The target is a DUF1292 domain-containing protein from Bacillota: MKEDYGNDFVTIIDDEGNEFELELLDTIDYNGESYAAFLPTDMDEDDPDYGLILLNIVTDENGDELYESIDDDEKLEQVHQMFLTIFEAEADDEE

The starting nanobody, numbered sequentially along its chain: EVQLVESGGGVVQPGGSLRLSCVASRINVSRLLMAWYRQTPGNQRDWLATIRLSGVTKYADSVKGRFTVSRDNAKNTVYLQMNSLRPEDTALYYCRDLTFGYWGQGTLVTVSS

Structure prediction before any mutation:
């Protein structure tokens, strides 16, 4: 059975109470941590700040999943590279 | 690294048509949010059209009805079909990957009689 690749949309609320609607592209698990990649839906594509949004997926005490920002710039760059590498590997497999 | 290479630019008379191509390497265009921009001397790059991963398209008002963006996943290529060209469409045309932020180097379109 082939999975549907319909768009999954998530609403994120930041510490200031601002809501952001994001389109989920993919998730990865690495070294016991989980990450998600999103594209904004509320931002105009001609905005010079438009780009990929990367969040950590964490589990709270009740077993519920939450999205958290990745505040460490080195980790953020690492996660960005992980997603890029995965997408590049997909391209190699389809030769 | 991901590379984007535009082609298909040239000189065309007003009212004419051109099709631009943007060939991606090292990543499938089916995984990317892709867009076309253009730039005239002394100005910022202007967004023209976007094609989403789902295939849904969006256009700037200035080109709506004249330009069509499309994608051929088998050729890993995004196209911009430009019809009813006008002298004000003269510009350097760029494709851009909005997912990871890569730009092509551009292809020149000149609309002149």
């Amino acid at each position: 059975m082939k999975e549907d690749y319909g768009n999954d949309f998530v609403t994120i609320i930041d510490d200031e109470g601002n809501e952001f609607e994001l389109e989920l592209l993919d998730t990865i698990d690495y070294n016991g941590e989980s990450y998600a990649a999103f594209l904004p839906t509320d931002m105009d594509e001609d905005d010079p700040d438009y780009g990929l949004i990367l969040l950590n997926i964490v589990t709270d005490e009740n077993g519920d999943e939450l999205y958290e920002s990745i505040d460490d710039d080195e980790k953020l760059e690492q996660v960005h590279q992980m997603f890029l590498t995965i997408f590049e590997a997909e391209a190699d497999d389809e030769e | 690294e991901v590379q984007l290479v535009e082609s298909g630019g040239g000189v065309v008379q007003p009212g004419g048509s051109l099709r631009l191509s943007c060939v991606a390497s090292r990543i499938n265009v089916s995984r990317l949010l892709m867009a076309w921009y253009r730039q005239t001397p002394g100005n910022q790059r202007d967004w023209l059209a976007t094609i989403r991963l789902s295939g849904v398209t969006k256009y700037a008002d200035s080109v709506k009805g004249r330009f069509t963006v499309s994608r051929d996943n088998a050729k890993n290529t995004v196209y911009l079909q430009m019809n009813s060209l006008r002298p004000e469409d003269t510009a350097l045309y760029y494709c851009r990957d909005l997912t990871f932020g890569y730009w092509g180097q551009g292809t020149l379109v000149t609309v002149s009689s």

All structures and binding outcomes here are computed by a model, and none is measured in an experiment.

What do L53M and K58T in the nanobody's CDR2 and T99S in CDR3 do together?

Result: Predicted affinity falls sharply, and the model cannot place the variant reliably. K58T removes a salt bridge to target E45, L53M changes the side chain resting on target L25, and T99S trims a marginal contact. Any of them could contribute, so the starting design remains the template.

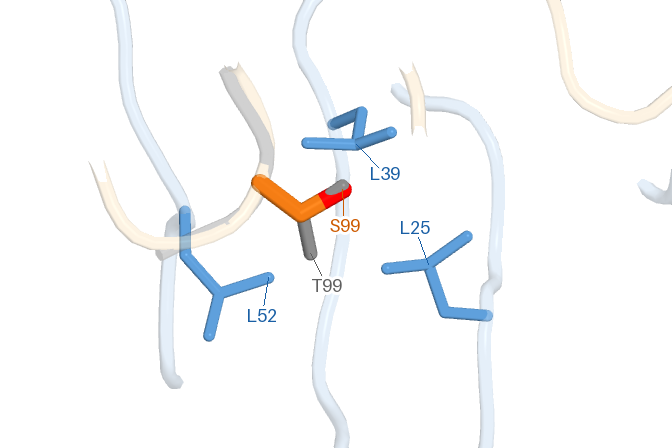
T99S is overlaid on the template's pose near target L25, L39 and L52, with the old side chain gray, the new one orange and target residues blue. Only one of the repeated predictions is pictured each time, with dashes for its possible hydrogen bonds; only those that persist from model to model count as bonds in the text.

How about L33V in CDR1, R52H in CDR2 and L98N in CDR3?

Result: The combination is predicted to be advantageous and becomes the template. Binder positions 33 and 98 keep target Y50 but let go of L39 and E45, respectively. H52 hydrogen-bonds to target E23, where arginine had salt bridges to E23 and E45. Elsewhere, binder Y102 gains target L84, while binder R31 loses its salt bridge to D26 and binder Y37 its hydrogen bond to the E45 backbone. Smaller side chains may let the surfaces settle differently, but no single mutation can take the credit.

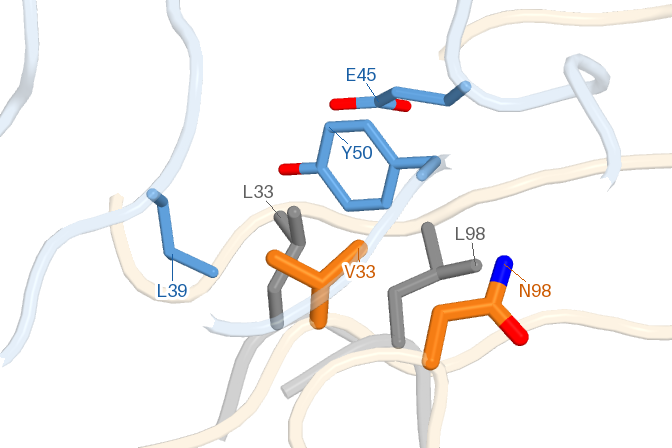
L98N and L33V are shown with target L39, E45 and Y50.

What if the new asparagine becomes aspartate, N98D?

Result: Predicted affinity drops steeply, with no dependable pose, and N98 stays. The asparagine lies against target Y50, near E45. Aspartate is almost the same shape, so the likely problem is negative charge beside an acidic loop.

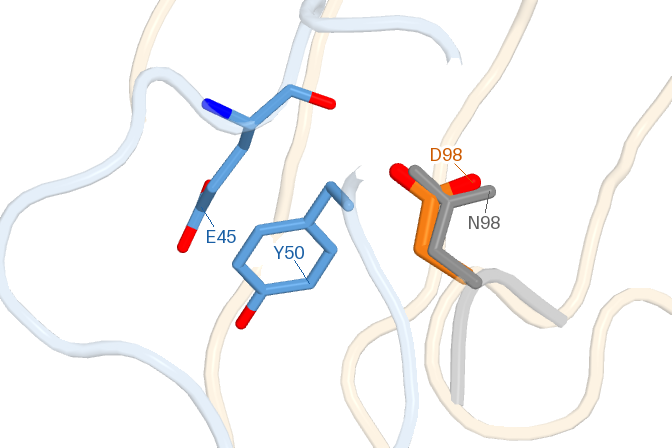
N98D is overlaid on the template's pose beside target E45 and Y50.

What comes of R26H in CDR1 with T50D and L53F in CDR2?

Result: These are predicted to be very damaging and are dropped. Binder R26 and L53 only graze the target, whereas T50 sits against target E45. With no trustworthy pose to inspect, repulsion between D50 and that glutamate is a plausible but unisolated cause.

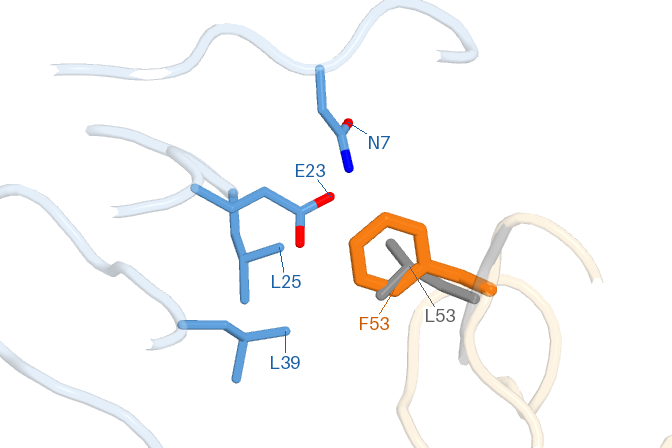
L53F is laid onto the template's pose near target N7, E23, L25 and L39.

Does removing a hydroxyl in CDR3, Y102F, matter?

Result: Predicted affinity rises, and F102 joins the template. Both rings lean on target L84, so the contacts do not explain the gain. A fully nonpolar ring may simply suit that leucine better.

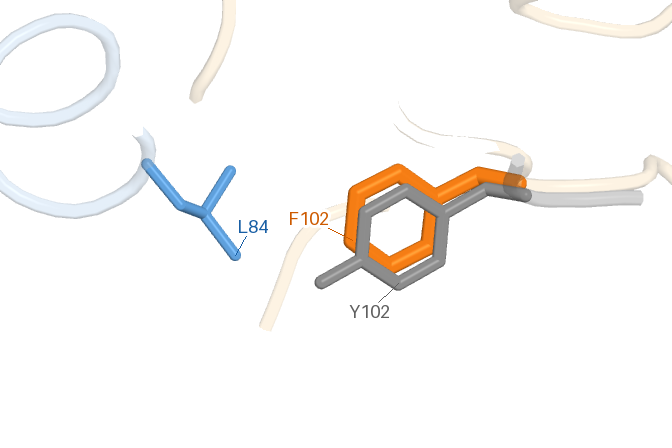
Y102F is shown beside target L84.

What about N28D and R31Q in CDR1 with F100Y in CDR3?

Result: The variant suffers a large fall in predicted affinity and cannot be positioned with confidence, so the template stands. R31Q gives up a salt bridge to target E90, and N28D puts an acid by target A91, in an acidic stretch. F100Y brings a hydroxyl to the hydrophobic patch of target L52, F83, L84 and F87. Each could be costly.

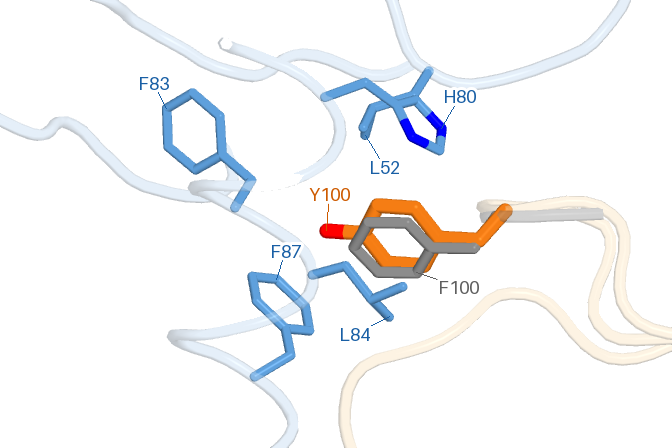
F100Y is overlaid on the template's pose among target L52, H80, F83, L84 and F87.

How do N28L and S30R in CDR1 fare with S54D in CDR2?

Result: Together they are predicted to be advantageous, and all are carried forward. L28 extends the asparagine's contact with target A91 to E90 and E94. R30 forms salt bridges with those same glutamates, where serine had no lasting contact, while D54 just brushes target Y5. Binder H52 also gains a hydrogen bond to target E45, and binder F100 reaches target H80. A better match to the acidic helix is an appealing explanation, though the mutations are not tested separately.

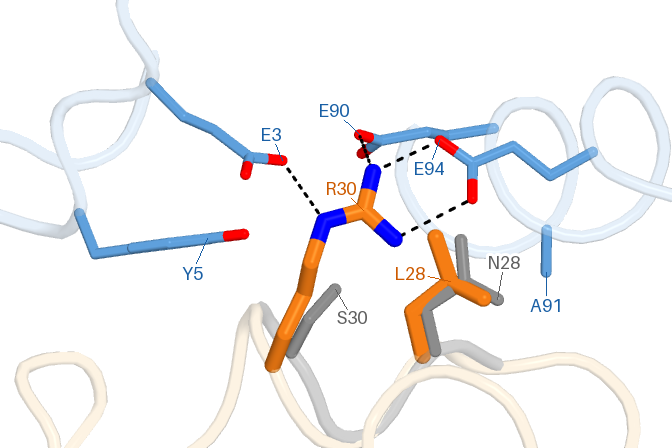
N28L and S30R are shown with target E90, A91 and E94.

What does a large aromatic at position 54, D54W, do?

Result: Predicted affinity falls a long way, and D54 is kept. Tryptophan makes more contact than aspartate, lying against target Y5 and G6 and hydrogen-bonding to the G6 backbone. However, binder R31 loses its hydrogen bond to the target L25 backbone, and binder V33 loses target E45. The gain at the edge seems to disturb more valuable contacts.

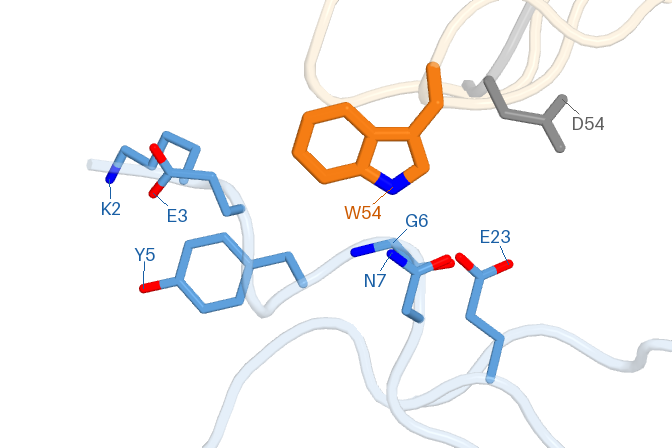
D54W is shown near target Y5, G6 and N7.

What happens with L28Y, L53Q and F100M, one in each CDR?

Result: The set is predicted to be highly damaging, yields no reliable pose and is discarded. F100M swaps the ring on the target's hydrophobic patch for a flexible chain, L28Y adds bulk against its helix, and L53Q makes a light contact polar. Losing the ring is a reasonable suspect.

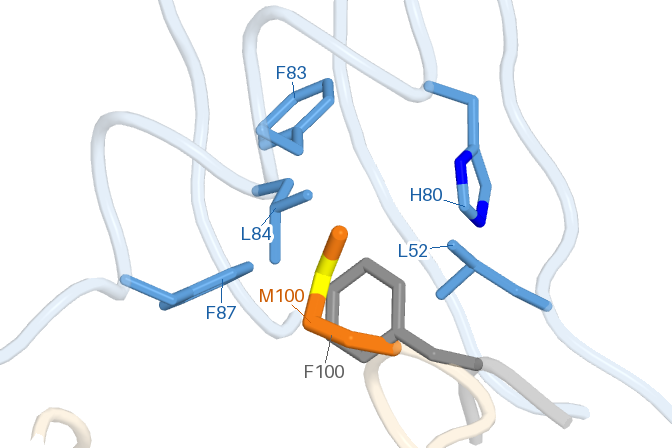
F100M is shown with target L52, H80, F83, L84 and F87.

How does the template respond to R31M and V33F in CDR1 plus H52N in CDR2?

Result: Predicted affinity plunges, the pose becomes uncertain, and the template is unchanged. Methionine cannot keep R31's salt bridge to target E90. Phenylalanine may crowd target E45 and Y50, and asparagine may not reproduce histidine's hydrogen bonds to target E23 and E45.

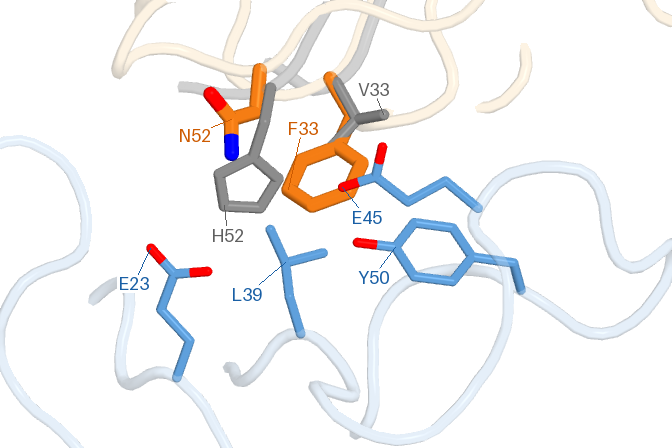
V33F and H52N are overlaid on the template's pose near target E23, L39, E45 and Y50.

What about R30F and V33I in CDR1 with D54E in CDR2?

Result: A large loss of affinity is predicted, so none is retained. F30 finds no stable partner in place of the salt bridges to target E90 and E94. I33 shifts from target E45 and Y50 to L25 and L39, and E54 touches target G6. Binder R31 and H52 also lose hydrogen bonds to the target, suggesting a disturbance beyond the mutated sites.

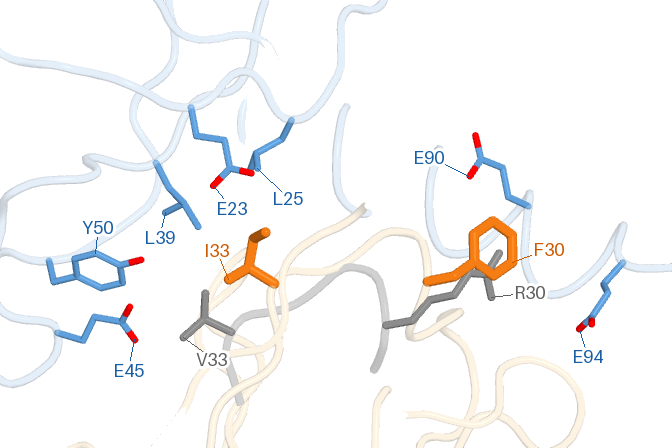
V33I and R30F are shown with target L25, L39, E45, Y50, E90 and E94.

What does R31L in CDR1 do alone?

Result: It is predicted to be severely damaging, with no convincing pose, and R31 stays. This arginine lies along target F87, hydrogen-bonds to the L25 backbone and pairs with E90. Leucine offers only the nonpolar part of that job, which suggests that the charged tip matters.

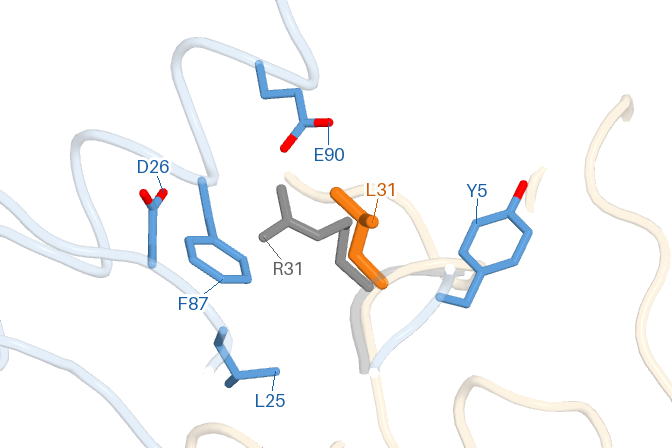
R31L is laid onto the template's pose near target L25, D26, F87 and E90.

What follows from R26N and R30P in CDR1 with T99L in CDR3?

Result: Predicted affinity falls heavily, and the variant, which lacks a credible pose, is set aside. Binder R26 now pairs with target D92, so that salt bridge goes along with R30's. T99 hydrogen-bonds to target L52 backbone to backbone, which leucine could do in principle, though its bulk might interfere.

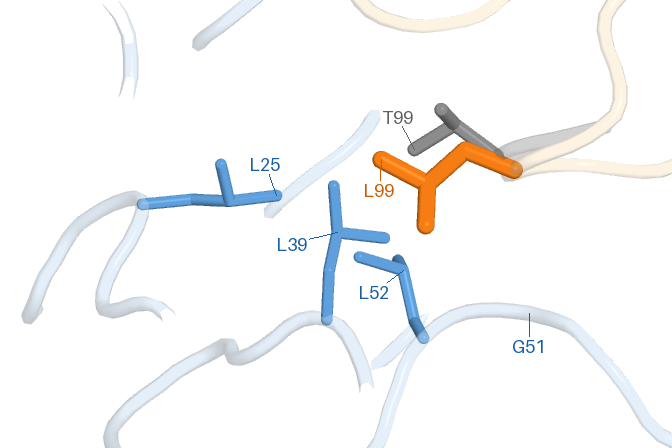
T99L is overlaid on the template's pose near target L25, L39, G51 and L52.

How do I27L, L28R and R31P, all in CDR1, turn out?

Result: They are predicted to be strongly damaging and are not adopted. The model finds no secure placement. I27L reshapes a contact with target F87, and L28R brings positive charge near target E90 and E94. Whatever that charge offers, proline removes R31's polar contacts and may distort the loop.

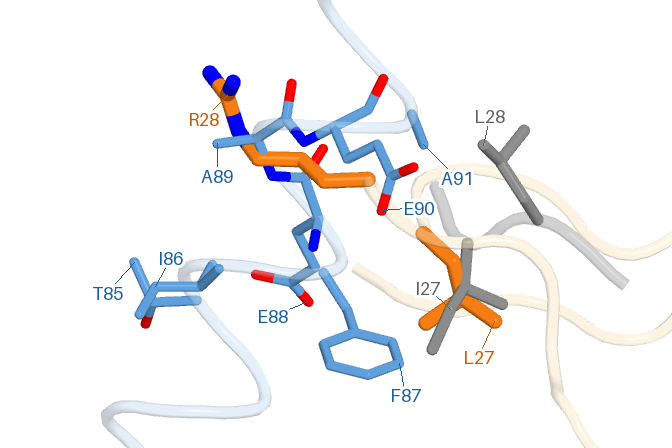
L28R and I27L are overlaid on the template's pose near target F87, E88, E90 and A91.

What is the effect of R26A and R30L in CDR1 with F102L in CDR3?

Result: Predicted affinity is far lower and the pose is unresolved, leaving the template in place. The salt bridges from these arginines to target D92, E90 and E94 become impossible, and a smaller side chain replaces the ring against target L84. Their shares of the loss cannot be separated.

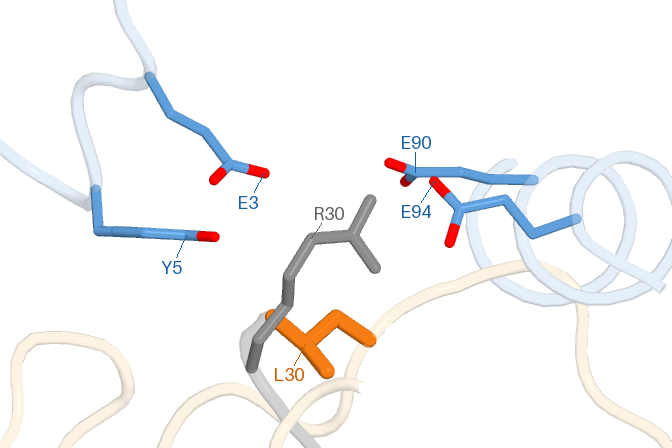
R30L is laid onto the template's pose near target E90 and E94.

What about R26K, L53F and F100N, spread across the CDRs?

Result: This variant is predicted to be very damaging, gives no dependable pose and is dropped. Lysine preserves the charge facing target D92, and L53F enlarges a peripheral residue. F100N is the likeliest cause, since a small polar amide is a poor match for the target's hydrophobic patch.

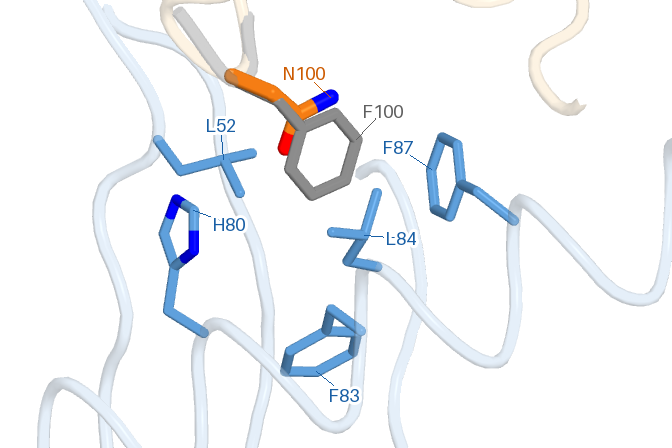
F100N is overlaid on the template's pose among target L52, H80, F83, L84 and F87.

What do R26Y and R30V in CDR1 do with N98I in CDR3?

Result: Predicted affinity falls steeply, with no reliable placement, and the template holds. Both arginines lose their charge opposite the acidic helix. Binder N98 hydrogen-bonds to the target E45 backbone in the template, something an isoleucine side chain cannot do.

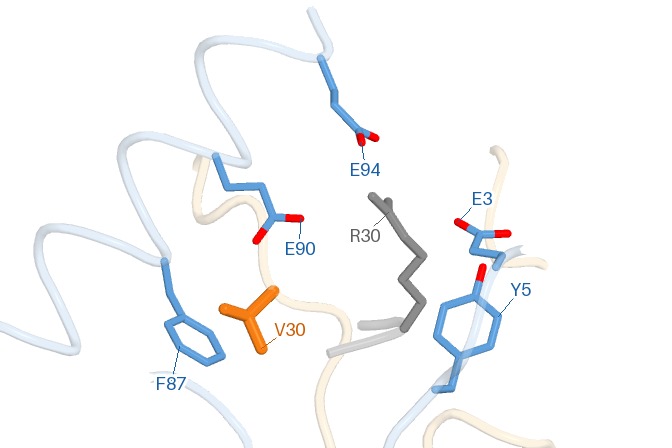
R30V is laid onto the template's pose near target F87, E90 and E94.

The best design carries N28L, S30R, L33V, R52H, S54D, L98N and Y102F. Its predicted affinity is far above that of the start, and its modelled interface is moderately confident.

Its sequence is: EVQLVESGGGVVQPGGSLRLSCVASRILVRRLVMAWYRQTPGNQRDWLATIHLDGVTKYADSVKGRFTVSRDNAKNTVYLQMNSLRPEDTALYYCRDNTFGFWGQGTLVTVSS

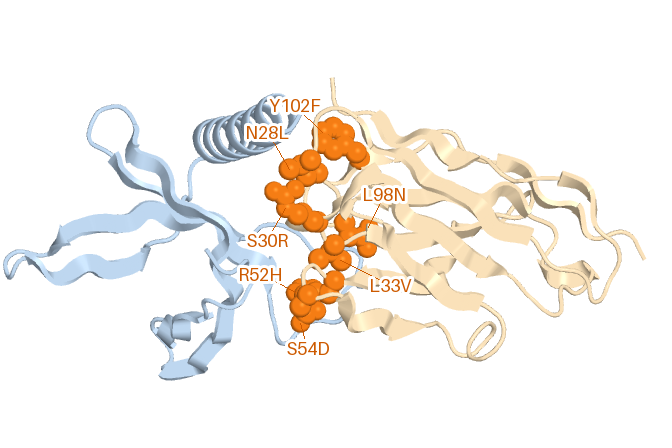
The final complex shows the target in pale blue and the binder in pale orange, with side chains that differ from the start as orange spheres.

For this target, the predictions favor nonpolar rings in CDR3: binder F100 on target L52, H80, F83, L84 and F87, and binder F102 against L84. In CDR1 they favor arginines at 26, 30 and 31 facing target D92, E90 and E94, with hydrophobic I27 and L28 along the same helix. Around target E23, E45 and Y50, they favor compact, uncharged binder residues: V33, T50, H52 and N98.

Single mutations argue against an acid at binder position 98, leucine at 31, tryptophan at 54 and a hydroxyl on the ring at 102. Replacing binder R26, R30 or F100 also looks unfavorable in the predictions, although that evidence comes only from combined mutations.